Biochemist: The target is bacterial tRNA pseudouridine32 synthase/23S rRNA pseudouridine746 synthase: MSVNNSSITIEVINNNTDFVVIDKPEGVNFHDETDLGQGLFNQVKQQLNLEVLYPVHRLDKMTSGLIIFAKTLACAQWFQQQFEQHTIEKYYLALSDQKPVKKQGLIKGDMVKSRRGMWKLTRSQNNPAITQFFSYTLASKTRLFILKPHTGKTHQIRVALNSIGAPIIGDSYYHSNERSDRGYLHAYAIRFSYCGQRYHFMSSPQSGELFTQQALVQLLMDMGKPWALNWPKIRTRP

The starting nanobody, numbered sequentially along its chain, is: EVQLVESGGGVVQPGGSLRLSCVASRISLSGSVMAWYRQTPGNQRDWLATISVIDMTDYADSVKGRFTVSRDNAKNTVYLQMNSLRPEDTALYYCRDVQRDYWGQGTLVTVSS

Predicted starting complex, target first:
């Protein structure tokens, strides 16, 4: 039985006066799950000795990688507007062990609740989740997806990949048939402009047997910067 | 001193609904990250829902789709709307200022047939 001491050292990618960017470990909830444990939010506050910290977006418990916290209210409000206007570029890595119905393109549709906290994609387009992707064969039975969501809905990437027959390895909601050492979804890169300055951050996955294998490391090096891929133009308005 | 006062608890049948309120004093909710927790006897307090200063919300899997957190800054109040209540939702419900780690005294919710 684990003790109620859940302190971990969070990797800080950038820390300035207005915001901090960290690399979230897989399996860490954003919020304190109990009054005895500490979620990511409070761990960042403690590690950086901050009196206030403002969440501006979130990652699922299983998702590792880049997440931004604002340090001032004005910065939090600015990020809120940018996420609402879809001006922040986000790039994710995911692994699946099933053949998708398509290997690149656009996945777009409204998301509705399903059973037990799950979501599914529908054909309606009233307020659609919008995800672009490329994919690469990594090894026998393993495919790497590089995904560019244009919206930020609950479980969006997990549902998008499930909808094309390629659920994420280790996703207990959508891919539950095999044991895995983690969920294979990682927030890989983020780009935005803030106060006249252009920022970009990248963080490679640091855990998971499949994410740390040499073949994946080499593929990411060969791919280069995800924003430099030939992403087709799309319409992001519903 | 920050004061958080929960209200709206009571006895309800399974499948019923309740709305809890948490009124904050000596702080403005516009600058606070607020959360709801619940506790059964002999156990730690379990997280249920959080609402950020920009109204970003998140929920525990056990309540997702049944509970909704919201905020009214003009009334300096945070709400927890609880629908489709089950006997296992019986607990003492707390609101928390996550920024300052301050807790209310709790309000009791009993779900019984």

Structural biologist: All structures and outcomes here are model predictions, untested by experiment.

Biochemist: Comment on whether Thr50His in the nanobody favours or disfavours binding.

Structural biologist: It is predicted to disfavour binding strongly. Thr50 in CDR2 hydrogen-bonds to and packs against target His31. The mutant has no reliable pose, perhaps because a ring crowds that contact.

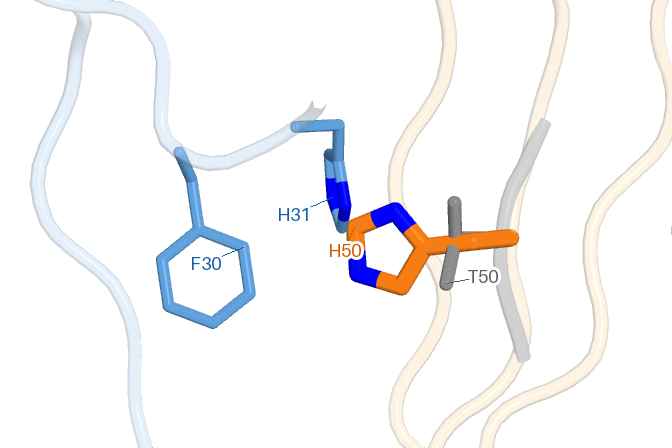
Thr50His overlaid on the earlier pose near target Phe30 and His31, with the old side chain gray, the new orange and target residues blue. In every panel, a dashed line is a polar contact in that particular model; a bond that most other predictions lack is treated as absent in the text.

Biochemist: Is Ser30Gln + Arg96Leu likely to be harmful?

Structural biologist: Yes, likely very harmful, with no dependable placement. Ser30 in CDR1 has no steady contact, but Arg96 in CDR3 forms a salt bridge with target Asp32. Leucine cannot, making it the likelier culprit.

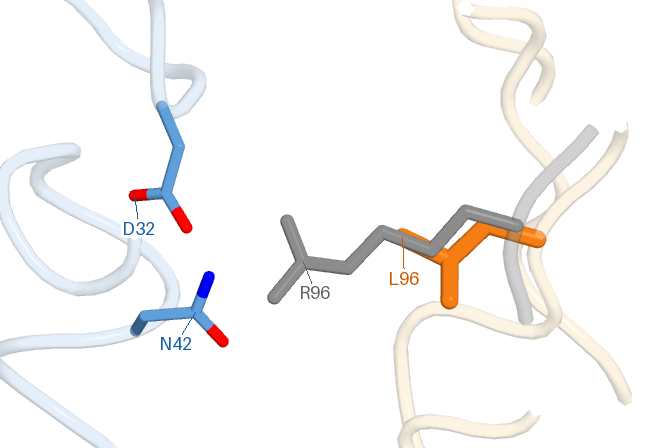
Arg96Leu with target Asp32 and Asn42.

Biochemist: What does Ile54Lys do to affinity?

Structural biologist: It sharply reduces predicted affinity and leaves the pose uncertain. Ile54 in CDR2 packs against target Val56, Ala76, Gln77 and Gln80, and its backbone hydrogen-bonds to Gln80. This partly hydrophobic patch probably accommodates a charge poorly.

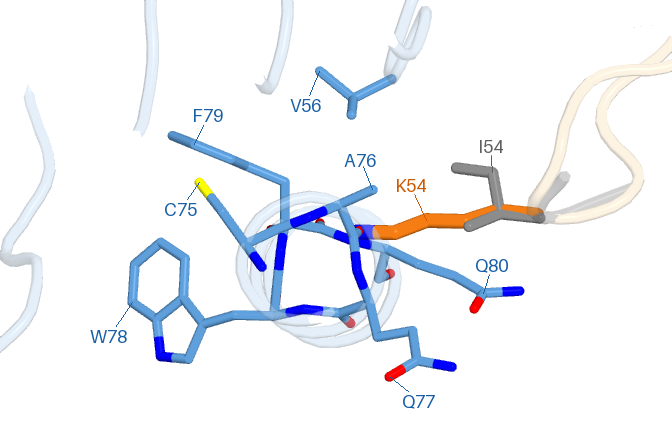
Ile54Lys overlaid on the earlier pose near target Val56, Ala76, Gln77 and Gln80.

Biochemist: Does Gln99His + Asp101Asn favour or disfavour binding?

Structural biologist: It strongly disfavours modelled binding, and no clear pose emerges. In CDR3, Gln99 hydrogen-bonds to target Lys45 and the backbone of target Leu53, while Asp101 lacks steady contacts. Histidine may not reproduce the amide's bonds, though neither mutation is isolated.

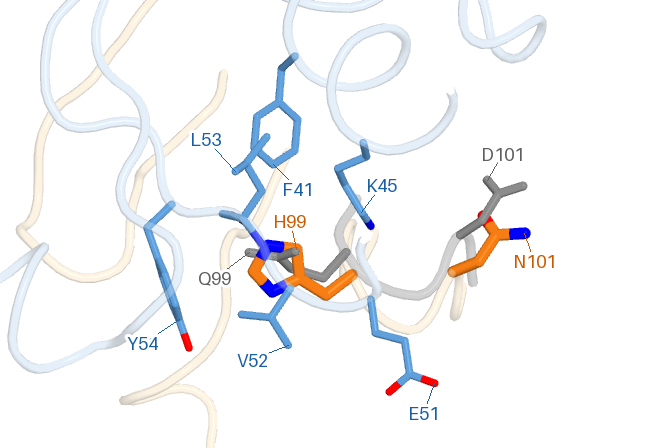
Gln99His + Asp101Asn with target Lys45 and Leu53.

Biochemist: Is Val33Leu + Ser52Asp likely to hurt?

Structural biologist: Yes, likely harmful. Val33 in CDR1 rests on target Pro55, which Ser52 in CDR2 only grazes. This candidate cannot be placed reliably; extra bulk or a charge beside the nonpolar proline could be responsible.

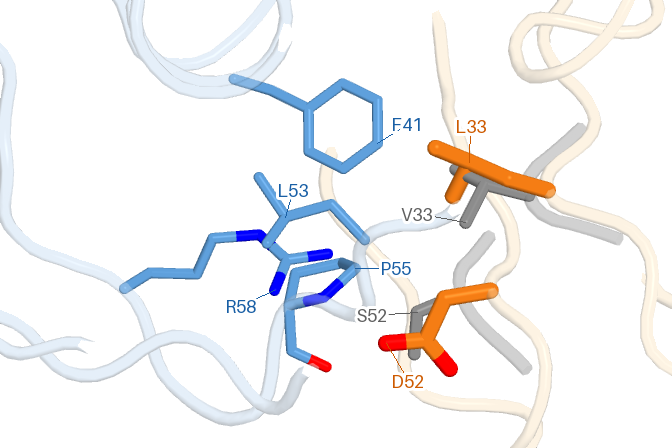
Val33Leu + Ser52Asp with target Phe41, Pro55 and Arg58.

Biochemist: How does Ile54Val + Val98Thr affect affinity?

Structural biologist: It reduces predicted affinity, with no trustworthy pose. Position 54 loses a carbon, while Val98 in CDR3, which lies against target Phe41, becomes polar. Either could weaken packing.

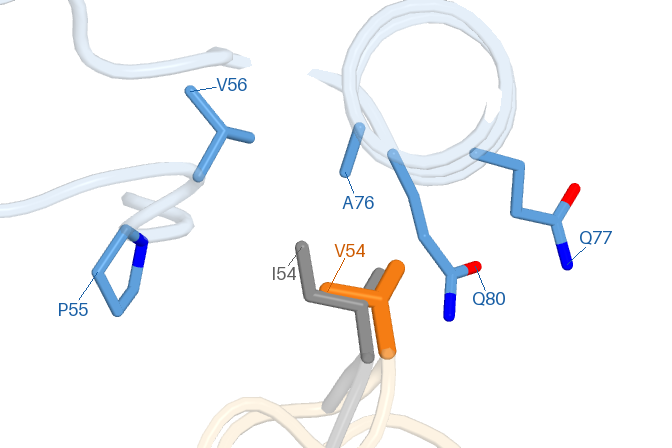
Ile54Val with target Val56, Ala76 and Gln80.

Biochemist: Comment on Ile54Val alone.

Structural biologist: It is predicted to disfavour binding, again without a settled pose. Shortening this side chain is thus enough to hurt, presumably because valine fills less of the patch around target Val56 and Ala76.

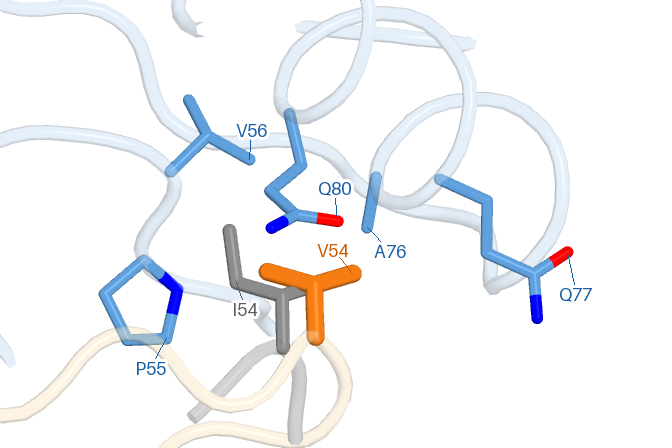
Ile54Val with target Pro55, Val56, Ala76 and Gln77.

Biochemist: Is Met56Trp + Asp58Gln likely to be harmful?

Structural biologist: Yes, likely severely, and the placement is unresolved. In CDR2, Met56 lies along target Pro55, Val56 and His57; Asp58 hydrogen-bonds to target His31 and pairs with target Arg58. Tryptophan may be too bulky, and glutamine cannot form that salt bridge, but their effects are inseparable here.

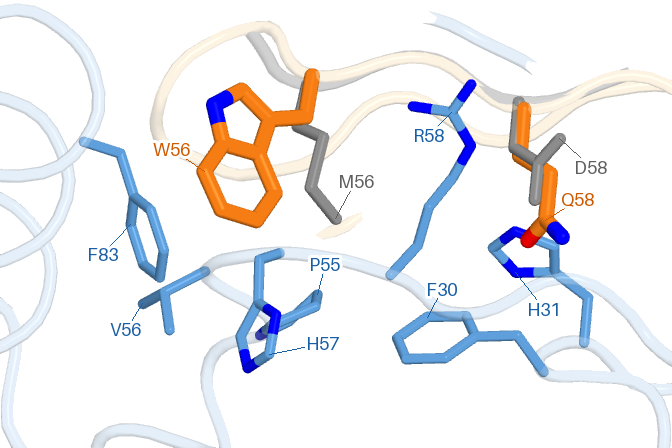
Met56Trp + Asp58Gln overlaid on the earlier pose near target His31, Pro55, His57 and Arg58.

Biochemist: What does Ser30Gly + Val53Ile do to affinity?

Structural biologist: It lowers computed affinity and gives no reliable pose. Val53 in CDR2 sits against target Tyr54 and Leu73. Isoleucine might overfill that spot, or glycine might loosen CDR1.

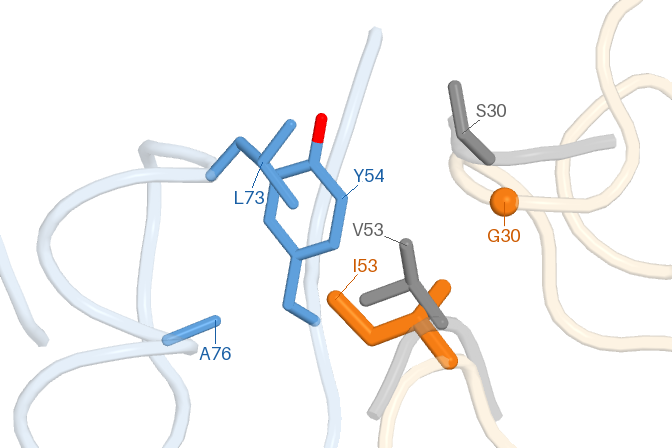
Ser30Gly + Val53Ile with target Tyr54, Leu73 and Ala76.

Biochemist: Does Thr50Tyr + Val53Ile favour binding?

Structural biologist: It is predicted to disfavour binding heavily, leaving the pose in doubt. The drop exceeds that of the other Val53Ile candidate, consistent with another ring fitting badly beside target His31.

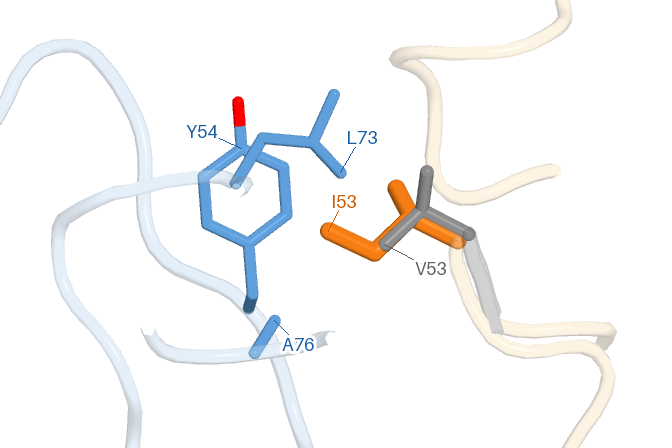
Val53Ile overlaid on the earlier pose near target Tyr54 and Leu73.

Biochemist: Is Ile54Val + Val98Ile likely to hurt?

Structural biologist: Yes, likely harmful, with no firm placement. Ile54Val already hurts alone, and a larger hydrophobic residue at the target Phe41 contact does not rescue it. The starting sequence remains the working design.

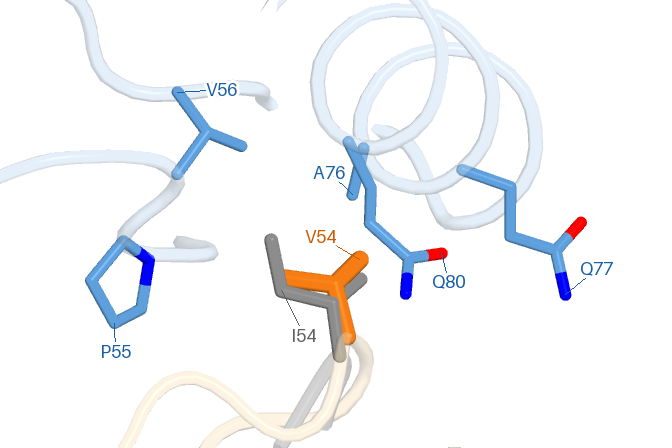
Ile54Val with target Val56, Ala76 and Gln80.

Biochemist: What does Ser52His + Val98Asp do to affinity?

Structural biologist: It raises predicted affinity, and this becomes the working design. His52 packs against target Pro55, which serine only brushed. Asp98 gives up target Phe41 and hydrogen-bonds through its backbone to target Lys45. Framework Trp103 gains target Leu36, while Val33 leaves Pro55, and framework Tyr37 and Gln44 leave target Thr34. Stacking two rings plausibly helps, but neither mutation can claim the credit alone.

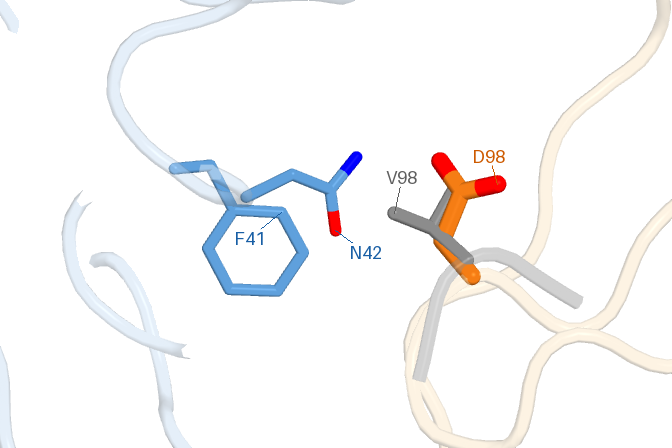
Val98Asp with target Phe41 and Asn42.

Biochemist: Comment on whether Thr50Arg + Ile54Phe favours binding.

Structural biologist: It disfavours modelled binding relative to the new working design, and the pose changes. Arg50 loses threonine's hold on target His31 and finds no steady partner. Phe54 leaves target Ala76 and Gln80, packing on target Val56, His57 and Arg58 with a backbone hydrogen bond to His31. The larger side chains may not fit the previous arrangement.

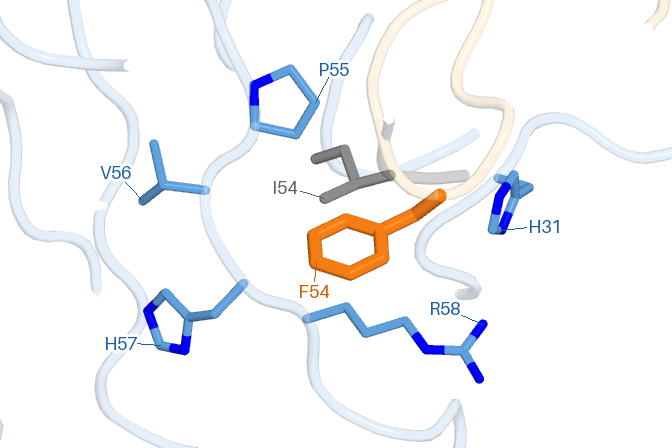
Ile54Phe with target His31, Val56, His57 and Arg58, the old binder overlaid on the new pose.

Biochemist: Is Asp55Glu + Arg100Lys likely to be harmful?

Structural biologist: No, likely beneficial, and both are carried forward. In CDR2, Glu55 adds packing and a backbone hydrogen bond to target Gln80, although, like aspartate, it sits near the like-charged target Glu84. In CDR3, Lys100 loses arginine's marginal contact with target Lys45. Glutamate's longer reach may explain the gain, though it is not isolated.

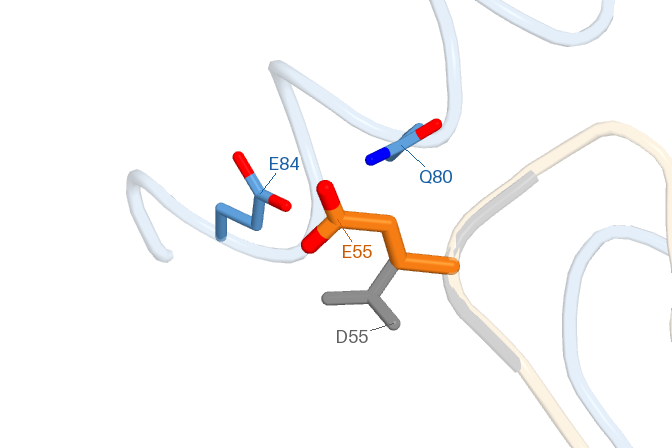
Asp55Glu with target Gln80 and Glu84.

Biochemist: What does Val33Pro do to affinity?

Structural biologist: It raises predicted affinity and is kept. Val33 by now packs on target Phe41; proline only skims Phe41 and Pro55. Binder Tyr37 gains a hydrogen bond to target Asp32's backbone, and Gln99 one to target Lys45. However, Gly31 and Asp98 lose backbone bonds to target Tyr54 and Lys45, respectively, and Val53 leaves target Leu73. These exchanges do not clearly explain the gain; proline may stiffen CDR1.

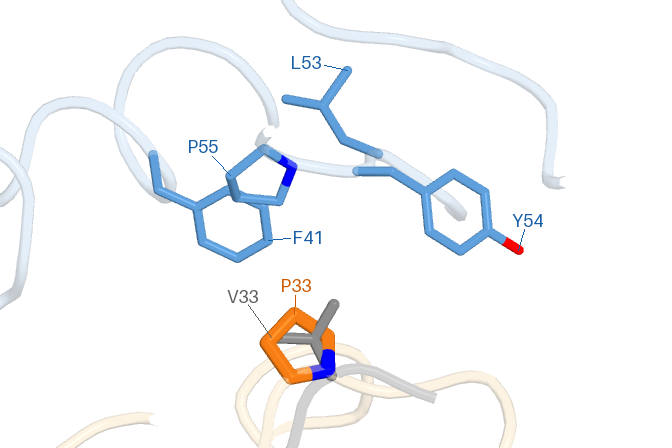
Val33Pro with target Phe41 and Pro55.

Biochemist: Which design is best overall?

Structural biologist: The one carrying Val33Pro + Ser52His + Asp55Glu + Val98Asp + Arg100Lys, predicted to bind far better than the start, with a confidently modelled interface: EVQLVESGGGVVQPGGSLRLSCVASRISLSGSPMAWYRQTPGNQRDWLATIHVIEMTDYADSVKGRFTVSRDNAKNTVYLQMNSLRPEDTALYYCRDDQKDYWGQGTLVTVSS

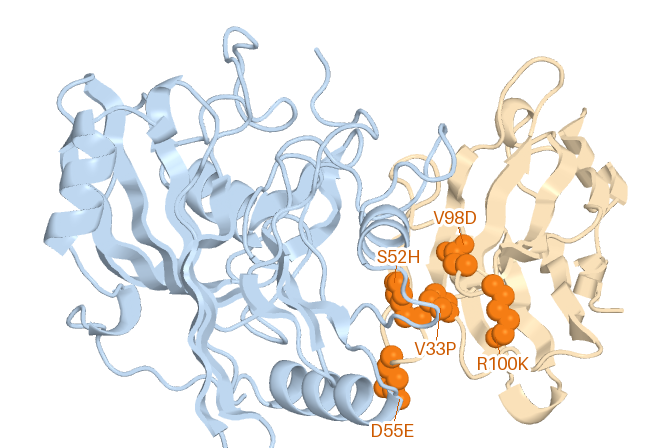
The final complex, target pale blue and binder pale orange, with mutated side chains as orange spheres.

Biochemist: What does this target want from a binder?

Structural biologist: The predictions favour close-fitting CDR2 side chains: small Thr50 against target His31, His52 and Met56 on target Pro55, Val53 on target Tyr54, Ile54 against target Val56 and Ala76, and Glu55 on target Gln80. Around these, they favour salt bridges from binder Asp58 to target Arg58 and binder Arg96 to target Asp32, Gln99's amide for hydrogen bonding, and proline at binder position 33. Framework aromatics Tyr37, Trp47 and Trp103 cover the target loop from His31 to Leu36.

They argue against enlarging binder position 50, shortening, enlarging or charging position 54, and removing either salt bridge, though much of that evidence comes from paired mutations.